Refining a minibinder against chorismate mutase from Neisseriales

The target is chorismate mutase from Neisseriales; the sequence used here may be one domain of it.

Target sequence: MLSNGYRKLSKILAISLLAITTNTYAAQCNTKSLDSMFNLMAQRNSLMMGVAAYKYIKKSSVYDSKQELTVLQNSLNTADTYQLNADKLMVFVQIQMDLSKQIQAQLIEHWKTLPSDAPDPAITPDISTLRAQIAAIDNKLYEQIATNVGNLKQCSKDTTLRQYTKAMQGIKGIPTDPDYNLVVIAALKNISK

Starting binder sequence: MTEEELRKELEKIEEKIAEKAKNDEEFRKVFEKYKKEFEKAKSVDEKAKVLAFLEALKDFVDQ

Folding the sequences together gives this model.
């Protein structure tokens, strides 16, 4: 009788092979950590409506060189605190300030063209309150960048760009040019290098 | 920075990307777009802003 001995050997061999098939330790992109960071950027960009309203009412330029210098100086201190590459962080901060100015310019141009959409001076937030809120977001954002240094390396360009673009949806005045979005993402990912 | 200094920085960026850009058409297309914007910008401040874009793209190509 040749029947049953070979079946037991087959079961043992099948069990032995199962332990080899896991590849679960491929480097993983954590999109929840990306989204945490991009939600802070979205909050920052949403505050640009109030900043734009202030500048529209005051008839001020979107340029504010003293405020921009303050932001750059704070980012240098933050780079030192979190041991981030200061040159790469400063490039990102300059691009984020350009993004802020593009949002503001778009909104101001819209209100000049359609004054019925213009902000009500009676409910426009005070600029010092807005700048304090922006500074608080920036502190959290730079902490999140530092926390995400490894994750920024692991996440592909396409995944990072997709999550950024998703987080920015619905922000009035936000640039929609995918090449511009690539520049923002490139500057951010370069901090991880 | 003067316009001449900005152009020297652009030349340095172009030197660093020359070999890497040969094999990345997507990067080359986006880089050339912003290089054209650099050339079209009429103020030193606007050229400096576009140069930051080109700097970010320079460091990114190595993926």
């Amino acid at each position: 009788m040749l029947s049953n001995g070979y079946r037991k050997l087959s079961k043992i061999l099948a069990i032995s092979l199962l332990a080899i098939t896991t590849n679960t330790y491929a480097a993983q992109c954590n999109t929840k950590s990306l989204d945490s960071m991009f939600n802070l950027m979205a909050q920052r960009n949403s505050l640009m409506m109030g900043v734009a309203a202030y500048k529209y009412i005051k008839k001020s330029s979107v340029y504010d060189s003293k405020q921009e210098l303050t932001v750059l100086q704070n980012s240098l201190n933050t780079a030192d605190t979190y041991q981030l590459n200061a040159d790469k962080l400063m490039v990102f901060v300059q691009i984020q300030m350009d993004l802020s100015k593009q949002i503001q310019a778009q909104l101001i141009e819209h209100w000049k063209t359609l004054p019925s959409d213009a902000p009500d001076p009676a409910i426009t937030p005070d600029i010092s309150t807005l700048r304090a809120q922006i500074a608080a977001i920036d502190n959290k954002l730079y902490e999140q960048i530092a926390t995400n240094v490894g994750n920024l390396k692991q996440c592909s360009k396409d995944t990072t760009l997709r999550q950024y673009t998703k987080a920015m949806q619905g922000i009035k005045g936000i640039p929609t040019d995918p090449d511009y979005n690539l520049v923002v993402i490139a500057a951010l990912k370069n901090i991880s290098k | 920075m003067t316009e001449e200094e900005l152009r020297k920085e652009l030349e340095k960026i172009e030197e660093k990307i020359a070999e890497k850009a040969k094999n990345d058409e997507e990067f080359r297309k986006v880089f050339e777009k912003y290089k054209k914007e650099f050339e079209k910008a009429k103020s030193v401040d606007e050229k400096a802003k576009v140069l930051a874009f080109l700097e970010a793209l320079k460091d990114f190509v190595d993926q």

Every structure and every outcome described here was computed; nothing was measured, so all effects on binding are predictions.

The first mutant carried the substitution Glu26 to Trp, in the binder's second helix. Predicted binding was greatly reduced, and the starting design stayed the best design so far. Glu26 had formed a salt bridge with the target's Lys157. With Trp there, the binder no longer settled into a reliable position on the target. A likely reason is that Trp has no charge with which to pair with the lysine.

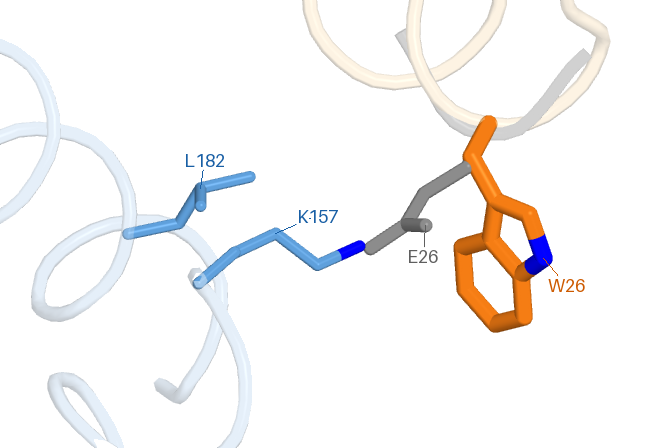
Close-up of Glu26 to Trp, with the mutant laid onto the earlier design's pose: old side chain gray, new one orange, and the target's Lys157 and Leu182 blue. These views use one predicted model apiece and draw its polar contacts as dashes; the description keeps to bonds found in a majority of the models.

The second mutant had Ala56 to Phe, in the binder's third helix. Predicted affinity was far lower, and the substitution was dropped. Ala56 had rested against the target's Ala187, while its backbone hydrogen-bonded to Asn190 of the target. The Phe version gave no dependable placement of the binder. Phe is much larger than Ala, and there was probably too little room for it.

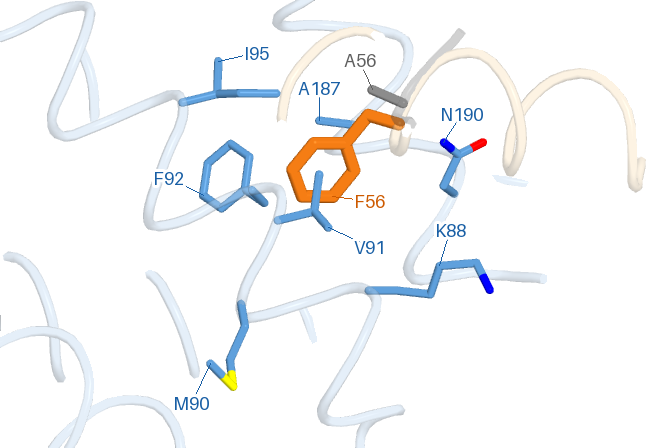
Close-up of Ala56 to Phe, with the mutant laid onto the earlier design's pose and the target's Lys88, Met90, Val91, Phe92, Ile95, Ala187 and Asn190 drawn.

The third mutant had Asp62 to Thr, near the end of the third helix. Predicted binding was improved, and this mutant became the best design so far. Neither Asp62 nor Thr62 held a steady contact with the target, so the contacts do not explain the gain. The substitution did remove a negative charge, but whether that mattered cannot be told from the model.

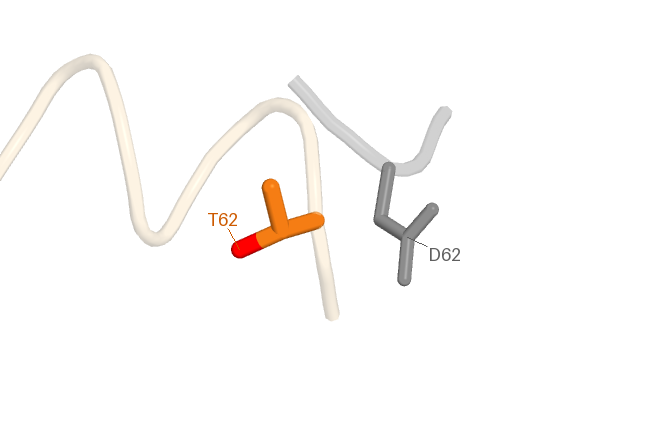
Close-up of Asp62 to Thr, where no target residue is close enough to be drawn.

The fourth mutant returned to position 56 with Ala56 to Met. Predicted binding was again greatly reduced, and the best design so far was kept. The contacts at stake were the same, Ala187 and the backbone hydrogen bond to Asn190, and again the binder had no well-defined position. Met is slimmer and more flexible than Phe but still much longer than Ala, which fits the idea that space is short here.

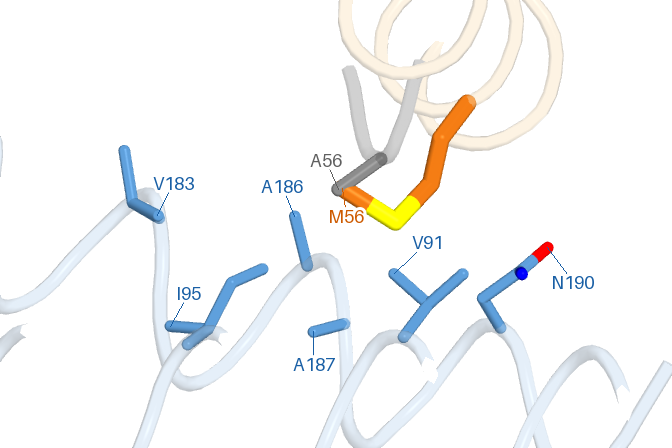
Close-up of Ala56 to Met, with the target's Val91, Ile95, Val183, Ala186, Ala187 and Asn190 drawn.

The fifth mutant had Leu57 to Ile, one position further along the third helix. Predicted affinity was far lower, and Leu57 was retained. It had lain against the target's Leu182 and Val183, a nonpolar side chain on nonpolar neighbors. Ile is just as nonpolar and the same size, but it branches closer to the backbone, and the modelled complex lost its definition. The shape of the side chain, and not only its greasiness, seems to count.

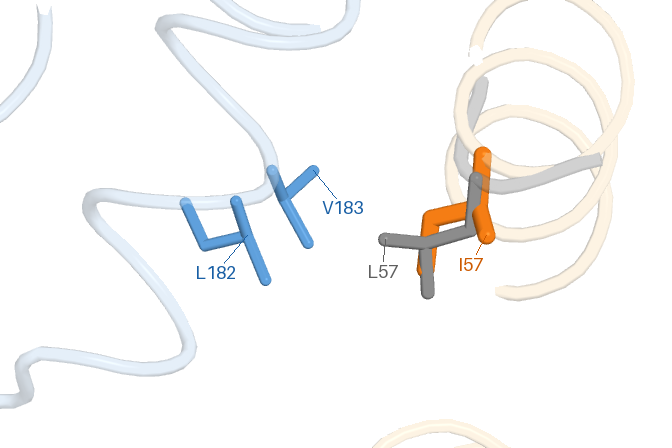
Close-up of Leu57 to Ile, with the mutant laid onto the earlier design's pose and the target's Leu182 and Val183 drawn.

The sixth mutant had Gln63 to Trp, at the binder's last residue, beyond the end of the third helix. Predicted binding was greatly reduced, and the mutant was set aside. Gln63 had rested against the target's Lys193, and Trp63 did the same. The listed contact was therefore kept, and it does not account for so large a loss.

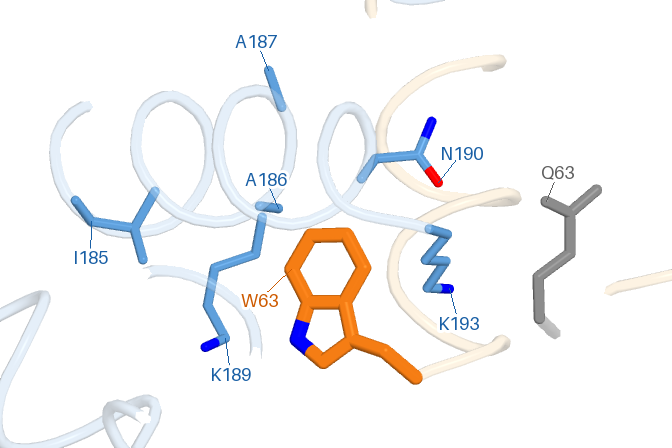
Close-up of Gln63 to Trp, with the old binder laid onto the new pose and the target's Ile185, Ala186, Ala187, Lys189, Asn190 and Lys193 drawn.

The seventh mutant had Ala56 to Ile. Predicted affinity was far lower, and Ala56 stayed. This time the model did show where the side chain went: Ile56 touched the target's Val91, Ala186 and Asn190, but the contact with Ala187 and the backbone hydrogen bond to Asn190 were gone. The whole binder shifted. Its Lys33 lost its salt bridge with the target's Asp177 and its packing against Asp179, while Lys29 picked up a salt bridge with Asp177. More nonpolar contact at position 56 did not compensate, perhaps because the bulkier side chain pushed the binder out of its earlier position.

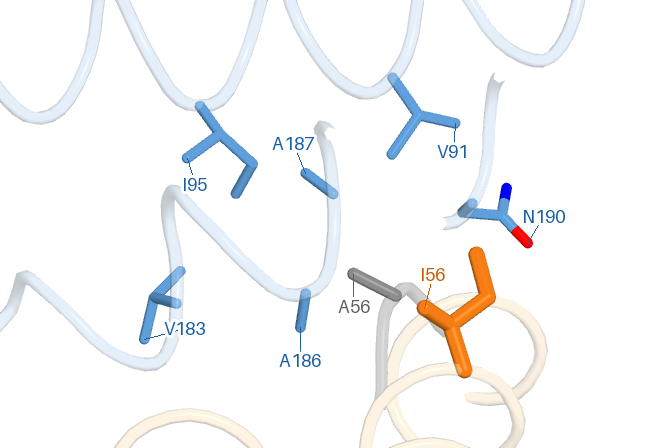
Close-up of Ala56 to Ile, with the target's Val91, Ile95, Val183, Ala186, Ala187 and Asn190 drawn.

The eighth mutant had Gln63 to Tyr. Predicted binding was reduced, plainly though less severely than with Trp, and Gln63 remained. Tyr63 still lay against the target's Lys193, so here too the contact list leaves the result unexplained. All that can be said is that neither large aromatic side chain was favored at this end of the binder.

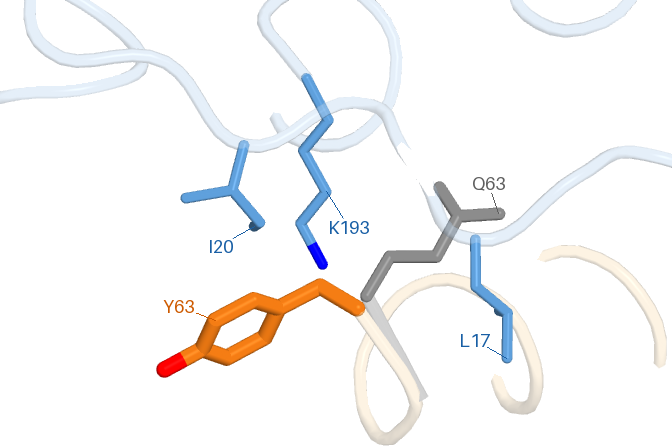
Close-up of Gln63 to Tyr, with the old binder laid onto the new pose and the target's Leu17, Ile20 and Lys193 drawn.

The ninth mutant had Leu57 to Tyr. Predicted affinity was far lower, and the best design so far was unchanged. The contacts of Leu57 with the target's Leu182 and Val183 were replaced by no trustworthy arrangement at all. Tyr is larger than Leu and carries a polar hydroxyl, and either feature could suit this nonpolar spot poorly.

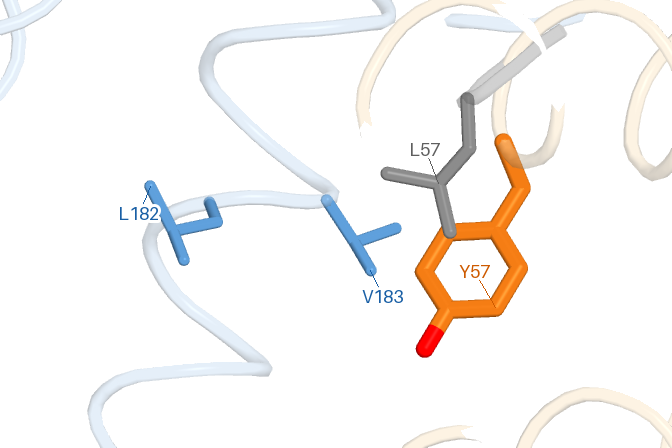
Close-up of Leu57 to Tyr, with the target's Leu182 and Val183 drawn.

The tenth mutant had Val30 to Ile, in the second helix. Predicted binding was improved, and the mutant was carried forward as the best design so far. Val30 had touched the target's Asp179 and Leu182; Ile30 kept only Asp179. Elsewhere, the binder's Lys49 exchanged its salt bridge with the target's Asp98 for one with Glu68. One nonpolar contact fewer and one salt bridge traded for another do not clearly explain a gain.

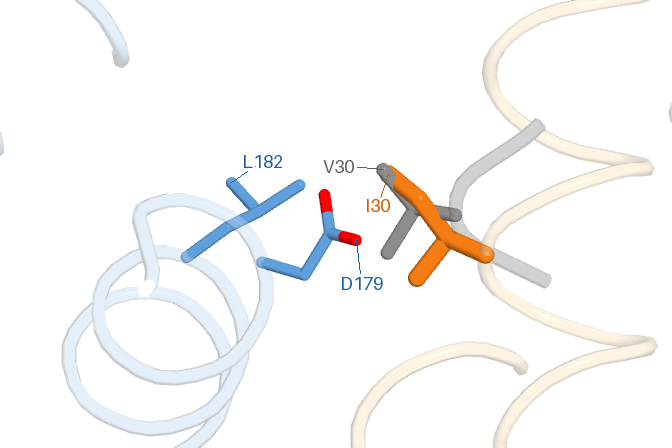
Close-up of Val30 to Ile, with the target's Asp179 and Leu182 drawn.

The eleventh mutant had Phe27 to Ile, also in the second helix. Predicted binding was essentially unchanged, and the substitution was not adopted. Phe27 had made no steady contact with the target, and Ile27 only grazed Leu182. Around it, the binder's Glu26 gained a salt bridge with Lys157 and Ile30 gained contact with Leu182, while the Tyr34 side chain lost its hydrogen bond to the backbone of Tyr180 in the target. These gains and losses may have roughly cancelled.

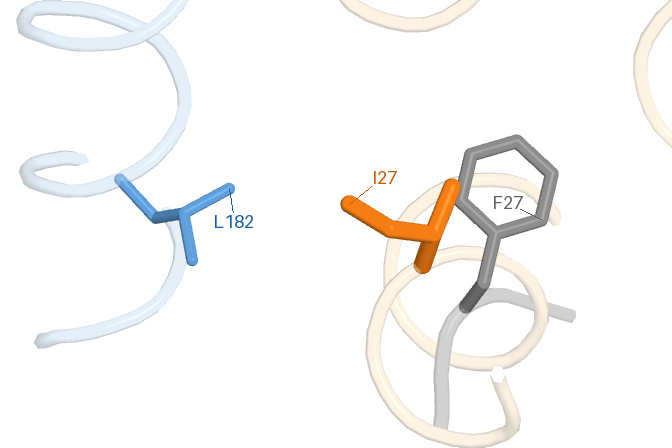
Close-up of Phe27 to Ile, with the target's Leu182 drawn.

The twelfth mutant had Leu57 to Met. Predicted affinity was far lower, and Leu57 was kept once more. In the best design so far it lay against the target's Val183; with Met, the binder's placement became uncertain. Met is nonpolar too, but longer and unbranched, so this result again suggests that the particular shape of Leu matters here.

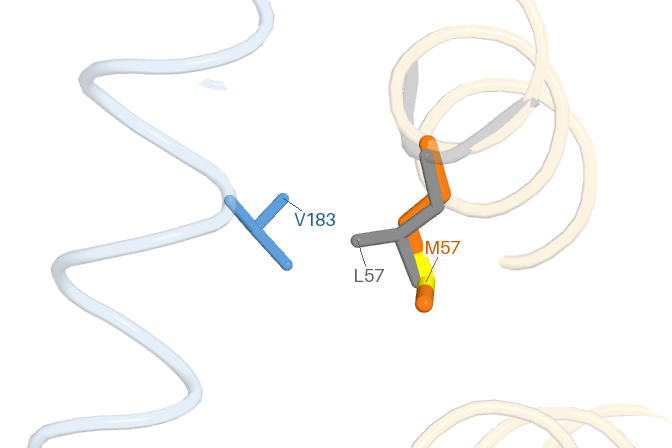
Close-up of Leu57 to Met, with the mutant laid onto the earlier design's pose and the target's Val183 drawn.

The thirteenth mutant had Ala52 to Thr, in the third helix. Predicted binding was improved, and this became the best design so far. Ala52 had come only lightly near the target's Val91, Gln94 and Ile95, whereas Thr52 made firm contact with Ile95. The binder's Lys49 also returned from Glu68 to a salt bridge with Asp98, and was no longer close to the like-charged Lys101. The slightly larger Thr probably helped by filling space beside Ile95, though the change at Lys49 may have contributed.

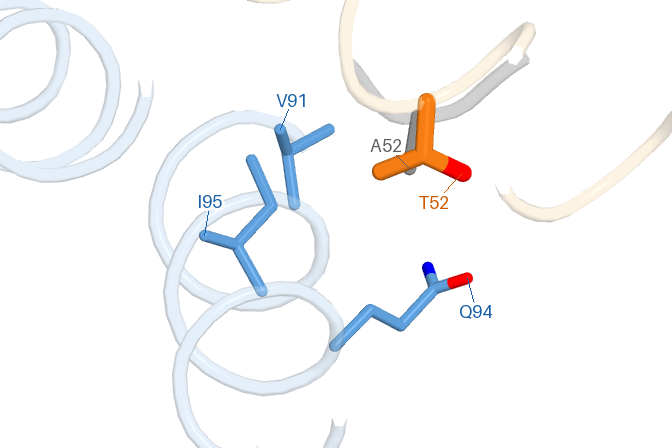
Close-up of Ala52 to Thr, with the target's Val91, Gln94 and Ile95 drawn.

The fourteenth mutant had Phe60 to Glu, late in the third helix. Predicted binding was reduced, and Phe60 stayed. Its ring had covered the target's Lys157, Ala186 and Lys189. Glu60 formed a salt bridge with Lys157 and still touched Ala186, and the backbone hydrogen bonds to Asn190 and Lys193 survived, but the contact with Lys189 was lost. The new charge pair apparently did not make up for the lost aromatic surface.

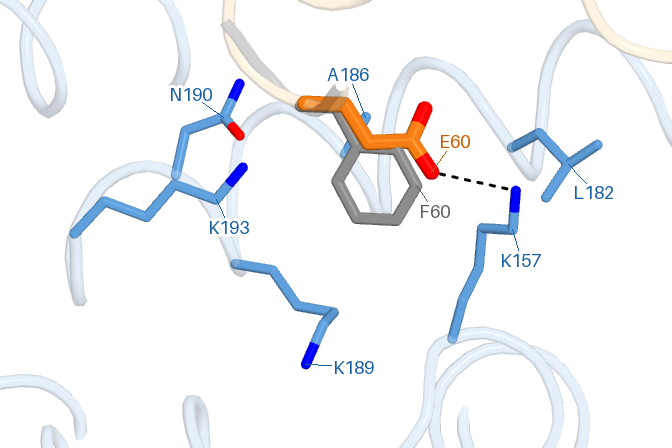
Close-up of Phe60 to Glu, with the target's Lys157, Leu182, Ala186, Lys189, Asn190 and Lys193 drawn.

The fifteenth mutant had Ile30 to Val, restoring the original residue at that position. Predicted binding was about the same, and Ile30 was kept. Val30 touched the target's Asp179 and regained Leu182, with no clear benefit. With Thr52 now present, the two side chains seemed interchangeable, so the earlier advantage of Ile may depend on its surroundings.

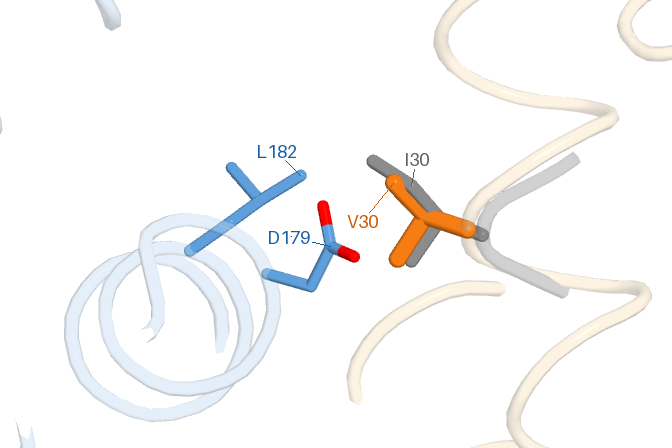
Close-up of Ile30 to Val, with the target's Asp179 and Leu182 drawn.

The sixteenth mutant had Asp59 to Glu, in the third helix. Predicted affinity was far lower, and Asp59 was retained. It had formed a salt bridge with the target's Lys88, packed against Lys88 and Asn190, and hydrogen-bonded through its backbone to Lys193. Glu has the same charge but a longer side chain, and the modelled binder lost its firm position. Charge alone was evidently not enough; the shorter reach of Asp probably fits better.

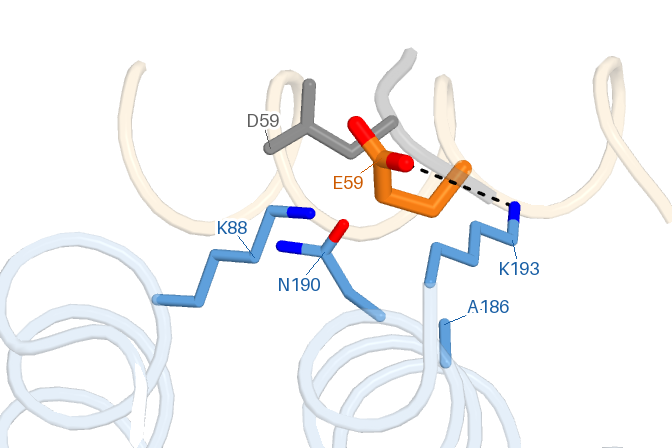
Close-up of Asp59 to Glu, with the target's Lys88, Ala186, Asn190 and Lys193 drawn.

The seventeenth mutant had Tyr34 to Ser, in the second helix. Predicted binding was greatly reduced, and Tyr34 stayed in place. Its side chain had packed against the target's Asp179 and Val183 and hydrogen-bonded to the backbone of Tyr180. Ser keeps a hydroxyl but has no ring, and no convincing pose remained. The loss of that aromatic bulk is the likeliest cause.

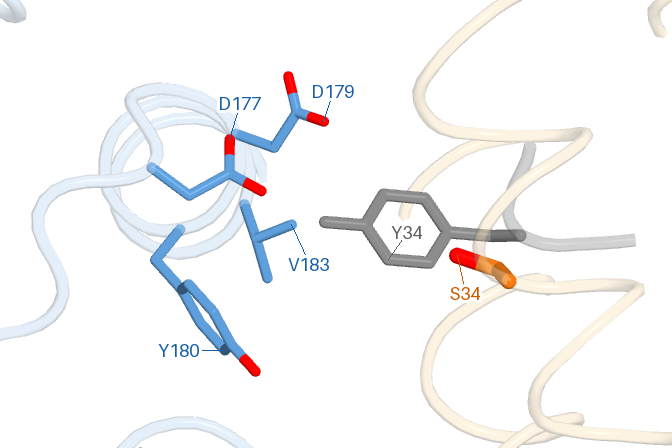
Close-up of Tyr34 to Ser, with the target's Asp177, Asp179, Tyr180 and Val183 drawn.

The overall best was therefore the mutant that combined Asp62 to Thr, Val30 to Ile and Ala52 to Thr. Its predicted binding was far better than that of the starting design, and its modelled interface was well defined.

Final binder sequence: MTEEELRKELEKIEEKIAEKAKNDEEFRKIFEKYKKEFEKAKSVDEKAKVLTFLEALKDFVTQ

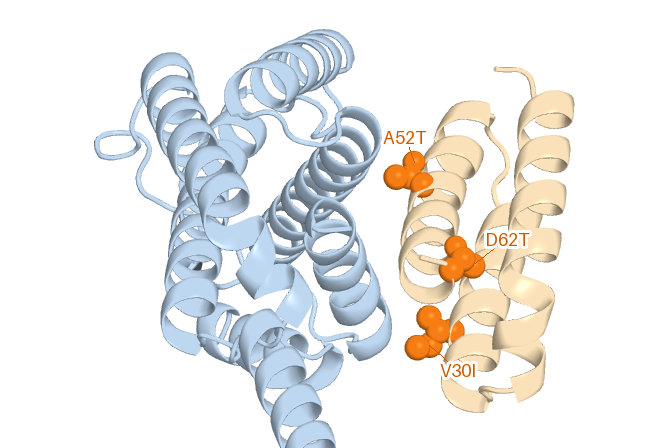
The whole final complex, with the target pale blue, the binder pale orange, and the side chains that differ from the start shown as orange spheres.

What this target wants from a binder, as far as the predictions go, is a closely fitted third helix supported by the second. They favor a small Ala at position 56, against the target's Ala187, since Phe, Met and Ile all did badly there. At position 57 they favor Leu beside Val183; Ile, Met and Tyr were all poor substitutes. Asp at position 59 suits Lys88, and the longer Glu does not. Phe at position 60 is preferred to Glu, even though Glu can pair with Lys157. Tyr at position 34 offers both a ring and a hydrogen bond, and Ser could not replace it.

Thr at position 52 is favored over Ala, probably for its contact with Ile95. Position 30 accepts either Ile or Val in the final setting. Thr at position 62 is favored over Asp for reasons the contacts do not show. In the final model, the binder's Lys33 meets Asp177 and Asp179, its Lys49 meets Asp98, and its Phe53 covers Ile95, Asp98, Tyr180 and Val183. None of these three was varied, so their importance is inferred from contacts alone.

The predictions advise against bulk at position 56, large aromatic residues at position 63, and Trp at position 26. The salt bridge from Glu26 to Lys157 is absent from the final interface, however, so how much it matters remains open.